# Recognition of an Escherichia coli phage tail assembly chaperone by an antibody Fv

The target is a phage tail assembly chaperone from Escherichia coli: PVSVVLREPSAEAWYLWQEVLNGDGEDDDTLSVVAKTRRNLEADVTLFCDVLCDTDLQRVFTPDDREQVLAVYGPVHARLLRQALELIADAESARKK

The starting Fv, numbered sequentially along each chain, is: VH: QVQLVQSGAEVKKPGASVKVSCKASGYSFTNYLINWVRQAPGQGLEWMGWINPNNGFTDYAQKVQGRVTMTADTSTSTAYMDLRSLRSDDTAVYYCARMVNRPKKGGRDVWGQGTTVTVSS VL: DIVMTQTPLSLSVTPGQPASISCKSSQSVVLSDGKKFLYWYLQKPGQPPQLLIYEASNRFSGVPDRFSGSGSGTDFTLKISRVEAEDVGIYYCMQGFKMRATFGQGTKVEIK

All structures and binding effects described here are computed, not measured.

## The CDR-H2 and CDR-L1 contacts

The first mutant combines N to Y at heavy-chain position 54 (CDR-H2) with F to L at light-chain position 37 (CDR-L1). Per the model, it greatly enhances recognition, and it becomes the baseline. The tyrosine gives up asparagine's hydrogen bond to target N40 but lies against both T37 and N40, while the leucine still touches target Y15. Broader packing may help, though neither replacement is tested alone.

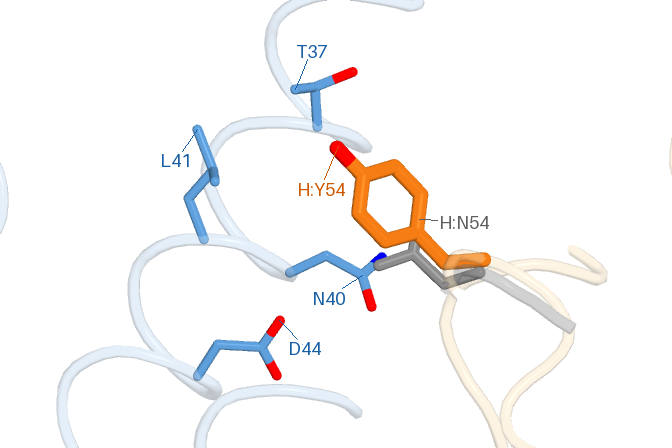
N to Y at heavy-chain position 54, with the old side chain gray, the new one orange, and target T37, N40, L41 and D44 blue. Each close-up shows one of several predicted models, with close polar atoms joined by dashes; the text follows the consensus of the predictions, so the two can differ.

## Around target D27 and Y15

Replacing Y with A at heavy-chain position 27 (CDR-H1) hardly moves predicted binding, so the baseline stands. The ring rests on target D27, whereas alanine only grazes D27 and D29, suggesting that this packing contributes little.

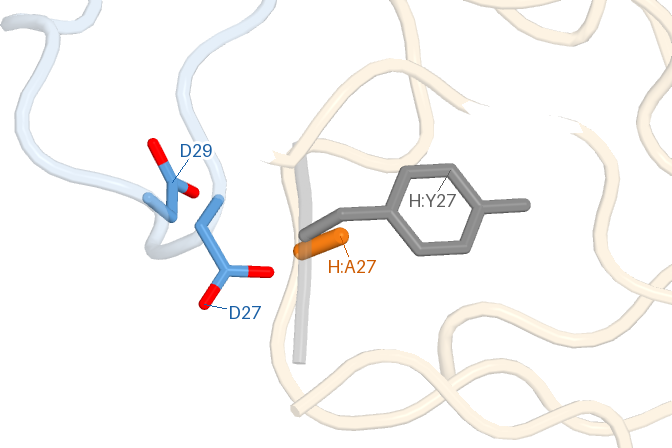
Y to A at heavy-chain position 27, beside target D27 and D29.

What E to R at light-chain position 55 (CDR-L2) produces is weaker predicted binding. Both residues hydrogen-bond to target Y15, but only glutamate also packs against it. That fit may matter, although contacts shift elsewhere too.

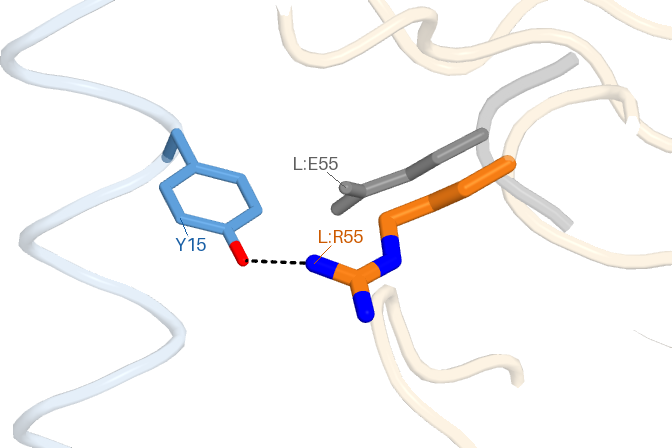
E to R at light-chain position 55, beside target Y15.

With G to L at heavy-chain position 26 (CDR-H1), the Fv is expected to associate about as readily as the baseline, which is retained. Glycine skims target D27, and leucine finds no lasting partner. Heavy-chain V2, Y27 and R98 lose their contacts with D27, apparently at little cost.

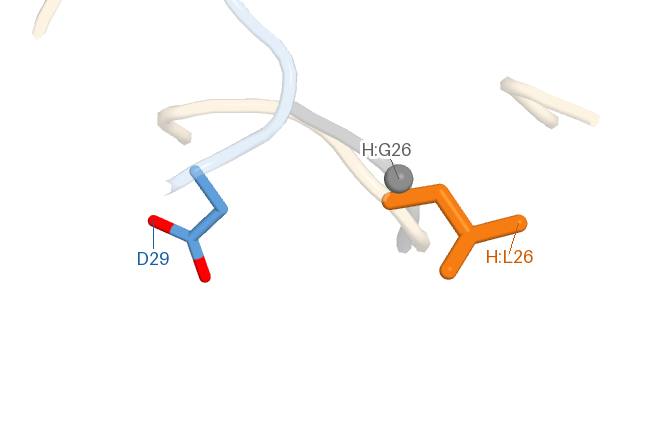
G to L at heavy-chain position 26, with target D29.

## The heavy-chain loops across the target's helices

Per the model, L to V at heavy-chain position 33 (CDR-H1) with R to N at heavy-chain position 98 (CDR-H3) severely impairs recognition. Leucine spans target W14, W17 and L21, while the shorter valine reaches only W17. The neutral asparagine loses arginine's salt bridge to target D27.

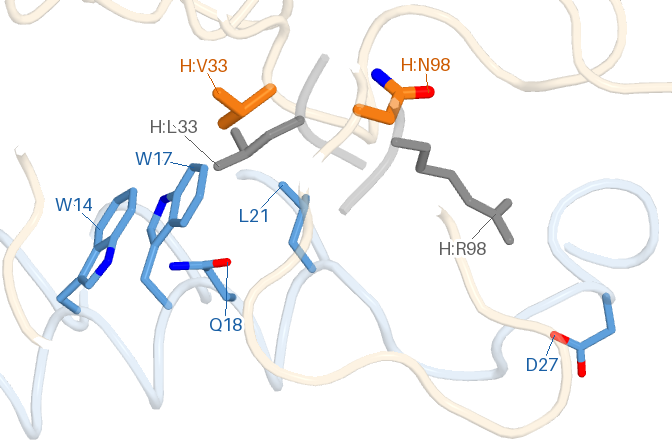
L to V at heavy-chain position 33 and R to N at 98, with target W14, W17, L21 and D27.

Pairing N to S at heavy-chain position 31 (CDR-H1) with the same L to V at position 33 leaves predicted binding about level, and neither is kept. Serine trades asparagine's contacts with target N22 and K36 for hydrogen bonds to D28 and R39. Valine's tolerance here points to the loss of heavy-chain R98 as the previous mutant's problem, unless serine is compensating.

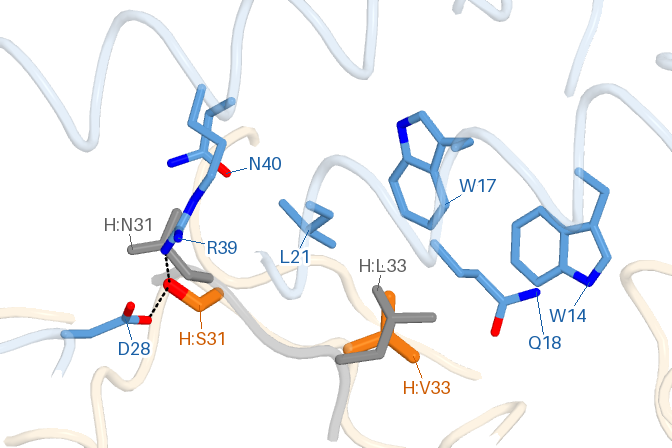
N to S at heavy-chain position 31 and L to V at 33, with target W17, D28 and R39.

Together, T to I at heavy-chain position 30 (CDR-H1) and R to I at heavy-chain position 102 (CDR-H3) produce much weaker predicted binding. Position 30 keeps its backbone hydrogen bond to target N40 and adds packing on K36. Isoleucine 102 settles against target Y15, which arginine only brushes. These local gains do not explain the decline, though elsewhere heavy-chain K104 loses a hydrogen bond to target G23.

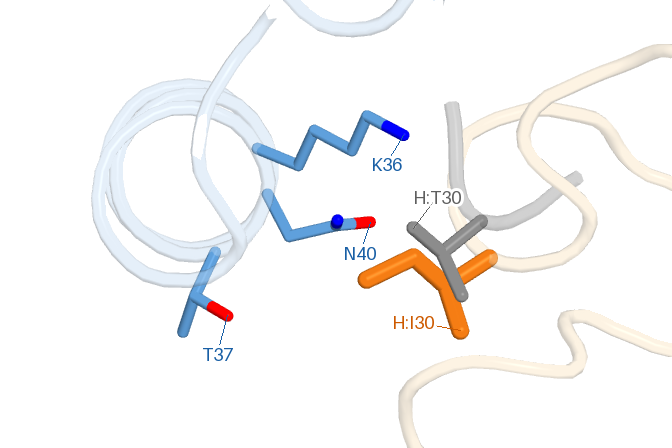
T to I at heavy-chain position 30, beside target K36, T37 and N40.

The mutant with Y to E at heavy-chain position 54 and N to I at heavy-chain position 101 (CDR-H3) is expected to associate far less readily than the baseline. Glutamate loses the packing on target T37 and brings a negative charge close to D44. Isoleucine touches target Y15 and Q18 but forfeits asparagine's hydrogen bond to E19. Repulsion and the lost bond could both contribute.

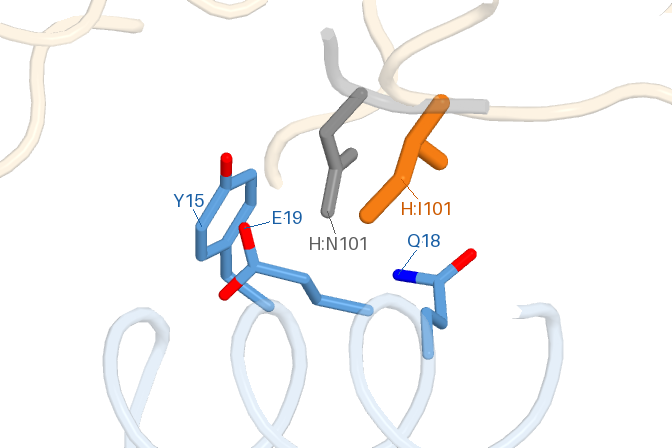
N to I at heavy-chain position 101, beside target Y15, Q18 and E19.

Per the model, R to Y at heavy-chain position 102 alone sharply impairs recognition. The mutant cannot be placed reliably, so contacts offer no explanation. Arginine only skirts target Y15 and E19, yet both mutants lacking it fare badly, hinting that its charge suits this acidic neighbourhood.

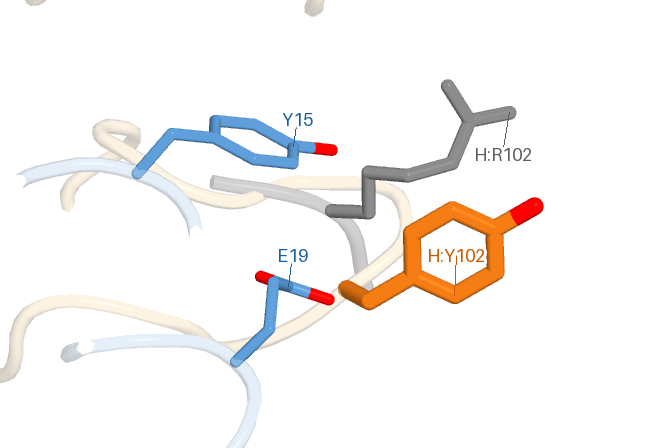
R to Y at heavy-chain position 102, overlaid on the baseline pose near target Y15 and E19.

Combining Y to R at heavy-chain position 27 with L to E at light-chain position 31 (CDR-L1) greatly weakens predicted binding. No trustworthy arrangement of the complex emerges. In the baseline, the tyrosine meets target D27 and the leucine covers A11, E12 and Y15. A glutamate there might be repelled by E12, but its effect is not isolated.

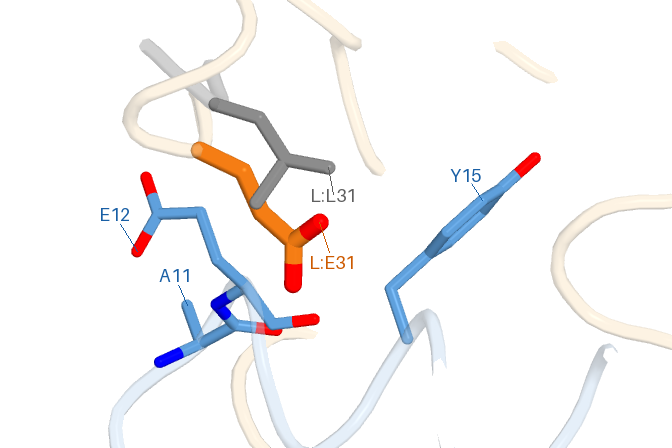
L to E at light-chain position 31, overlaid on the baseline pose near target A11, E12 and Y15.

## Target W17 and the acidic loop

What N to A at heavy-chain position 52 (CDR-H2) produces is tighter predicted binding, and this mutant becomes the baseline. Alanine packs on target W17 as asparagine does, while neighbouring heavy-chain Y54 gains both packing and a hydrogen bond with W17. The smaller side chain plausibly makes room for the tyrosine, outweighing the contacts that heavy-chain L33 loses with target W14 and L21.

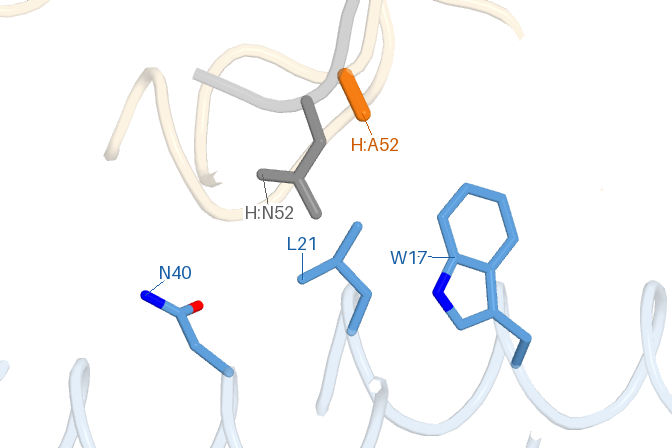
N to A at heavy-chain position 52, beside target W17, L21 and N40.

With K to R at heavy-chain position 104 and K to Y at 105, both in CDR-H3, the Fv is expected to associate less readily than the new baseline. Arginine preserves the salt bridge to target E19 but loses lysine's hydrogen bond to the G23 backbone and its packing on D24 and G25. Position 105 makes only glancing contact either way. A looser hold on this acidic loop, or one less positive charge beside it, may be responsible.

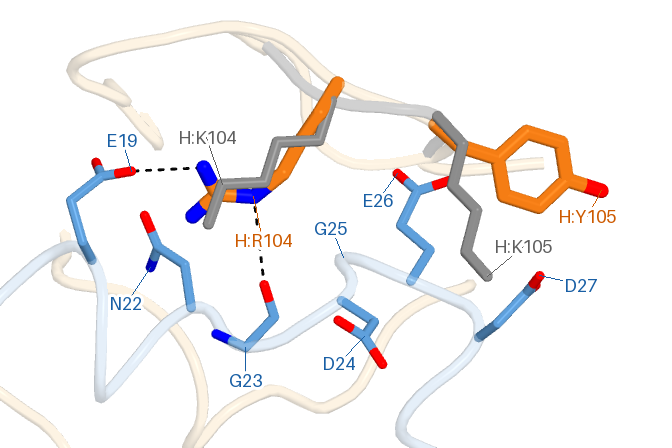
K to R at heavy-chain position 104 and K to Y at 105, with target E19 and N22 through D27.

Per the model, Y to K at both heavy-chain positions 27 and 32 (CDR-H1) impairs recognition. Position 27 shifts from target D27 to D29, losing a backbone hydrogen bond, while position 32 stays on target N22. Neither lysine forms a salt bridge, and heavy-chain R98 loses its own, so added positive charge alone seems insufficient.

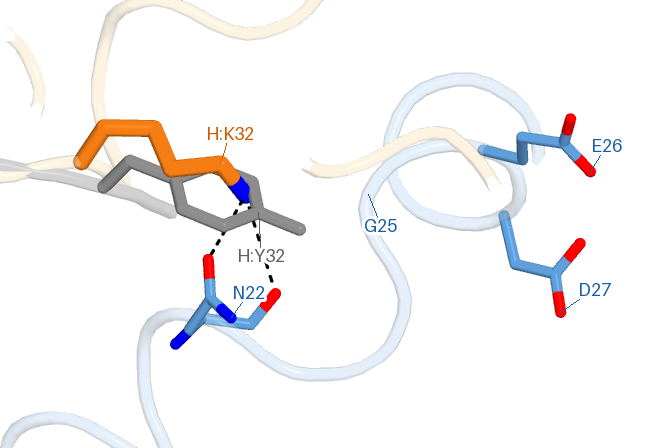
Y to K at heavy-chain position 32, with target N22, G25, E26 and D27.

## The CDR-L3 and CDR-H2 surfaces

Exchanging K for F at light-chain position 98 (CDR-L3) scarcely moves predicted binding, and the lysine stays. Both side chains lie on target A11 and W14, and the ring's added contact with S10 brings no evident benefit.

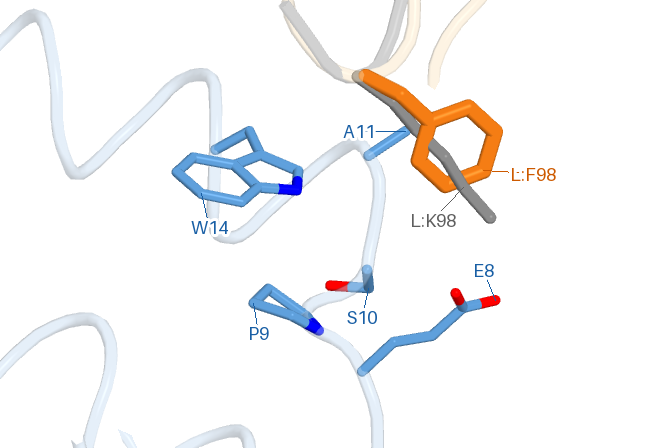
K to F at light-chain position 98, beside target S10, A11 and W14.

The result of F to Y at heavy-chain position 57 (CDR-H2) is essentially unaltered predicted binding, so the baseline holds. Either ring rests on target L85, and the hydroxyl finds no hydrogen-bond partner on the target.

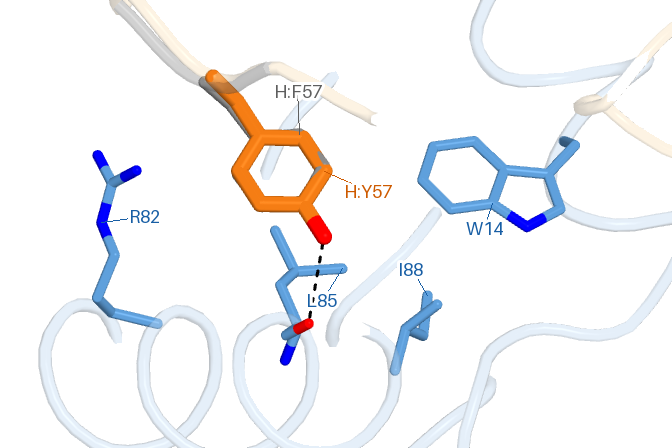
F to Y at heavy-chain position 57, with target W14, R82, L85 and I88.

The mutant carrying Y to T at heavy-chain position 54 and N to V at heavy-chain position 101 is expected to associate less readily than the baseline. Threonine touches target L21 and hydrogen-bonds to N40, but lacks tyrosine's packing and hydrogen bonds with W17 and D44. Valine extends its position's packing from target Y15 to Q18 and E19. The lost reach at position 54 is a plausible cause, though valine may share the cost.

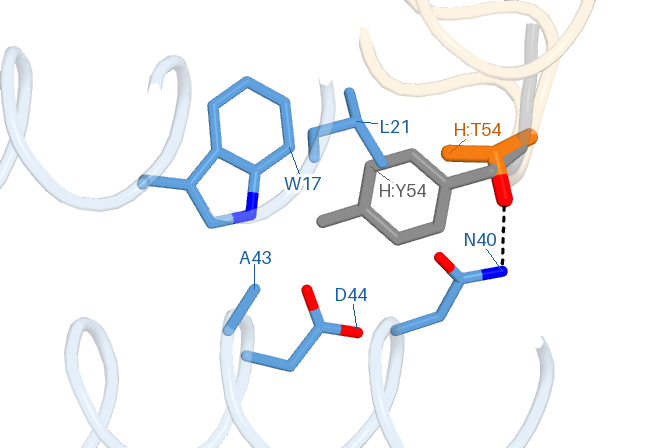
Y to T at heavy-chain position 54, with target W17, L21, N40 and D44.

## The interface as a whole

The best design overall carries N to A at heavy-chain position 52, N to Y at heavy-chain position 54 and F to L at light-chain position 37. It is predicted to bind far better than the start, with moderate confidence in the modelled interface.

Its sequence is: VH: QVQLVQSGAEVKKPGASVKVSCKASGYSFTNYLINWVRQAPGQGLEWMGWIAPYNGFTDYAQKVQGRVTMTADTSTSTAYMDLRSLRSDDTAVYYCARMVNRPKKGGRDVWGQGTTVTVSS VL: DIVMTQTPLSLSVTPGQPASISCKSSQSVVLSDGKKLLYWYLQKPGQPPQLLIYEASNRFSGVPDRFSGSGSGTDFTLKISRVEAEDVGIYYCMQGFKMRATFGQGTKVEIK

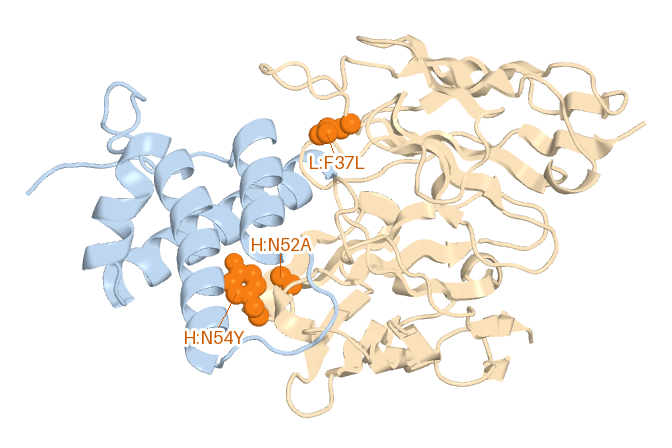
The final complex, with the target pale blue, the Fv pale orange and the side chains that differ from the start as orange spheres.

The predictions favour a small residue at heavy-chain position 52 beside a tyrosine at 54, whose ring and hydroxyl suit the mixed surface of target W17, L21, N40 and D44. Around target Y15, they favour retaining light-chain L31, L37 and E55, with polar N101 on the heavy chain. Toward target E19 and the acidic loop, they favour the basic heavy-chain residues R98, R102 and K104. Several of these preferences rest only on paired replacements.

There is latitude for leucine at heavy-chain position 26, alanine at 27 and tyrosine at 57, and for phenylalanine at light-chain position 98. The predictions argue against acidic side chains near target D44 or E12, arginine at light-chain position 55, and uncharged substitutes for the CDR-H3 arginines. They also discourage exchanging the CDR-H1 tyrosines for basic residues simply because the nearby target loop is acidic.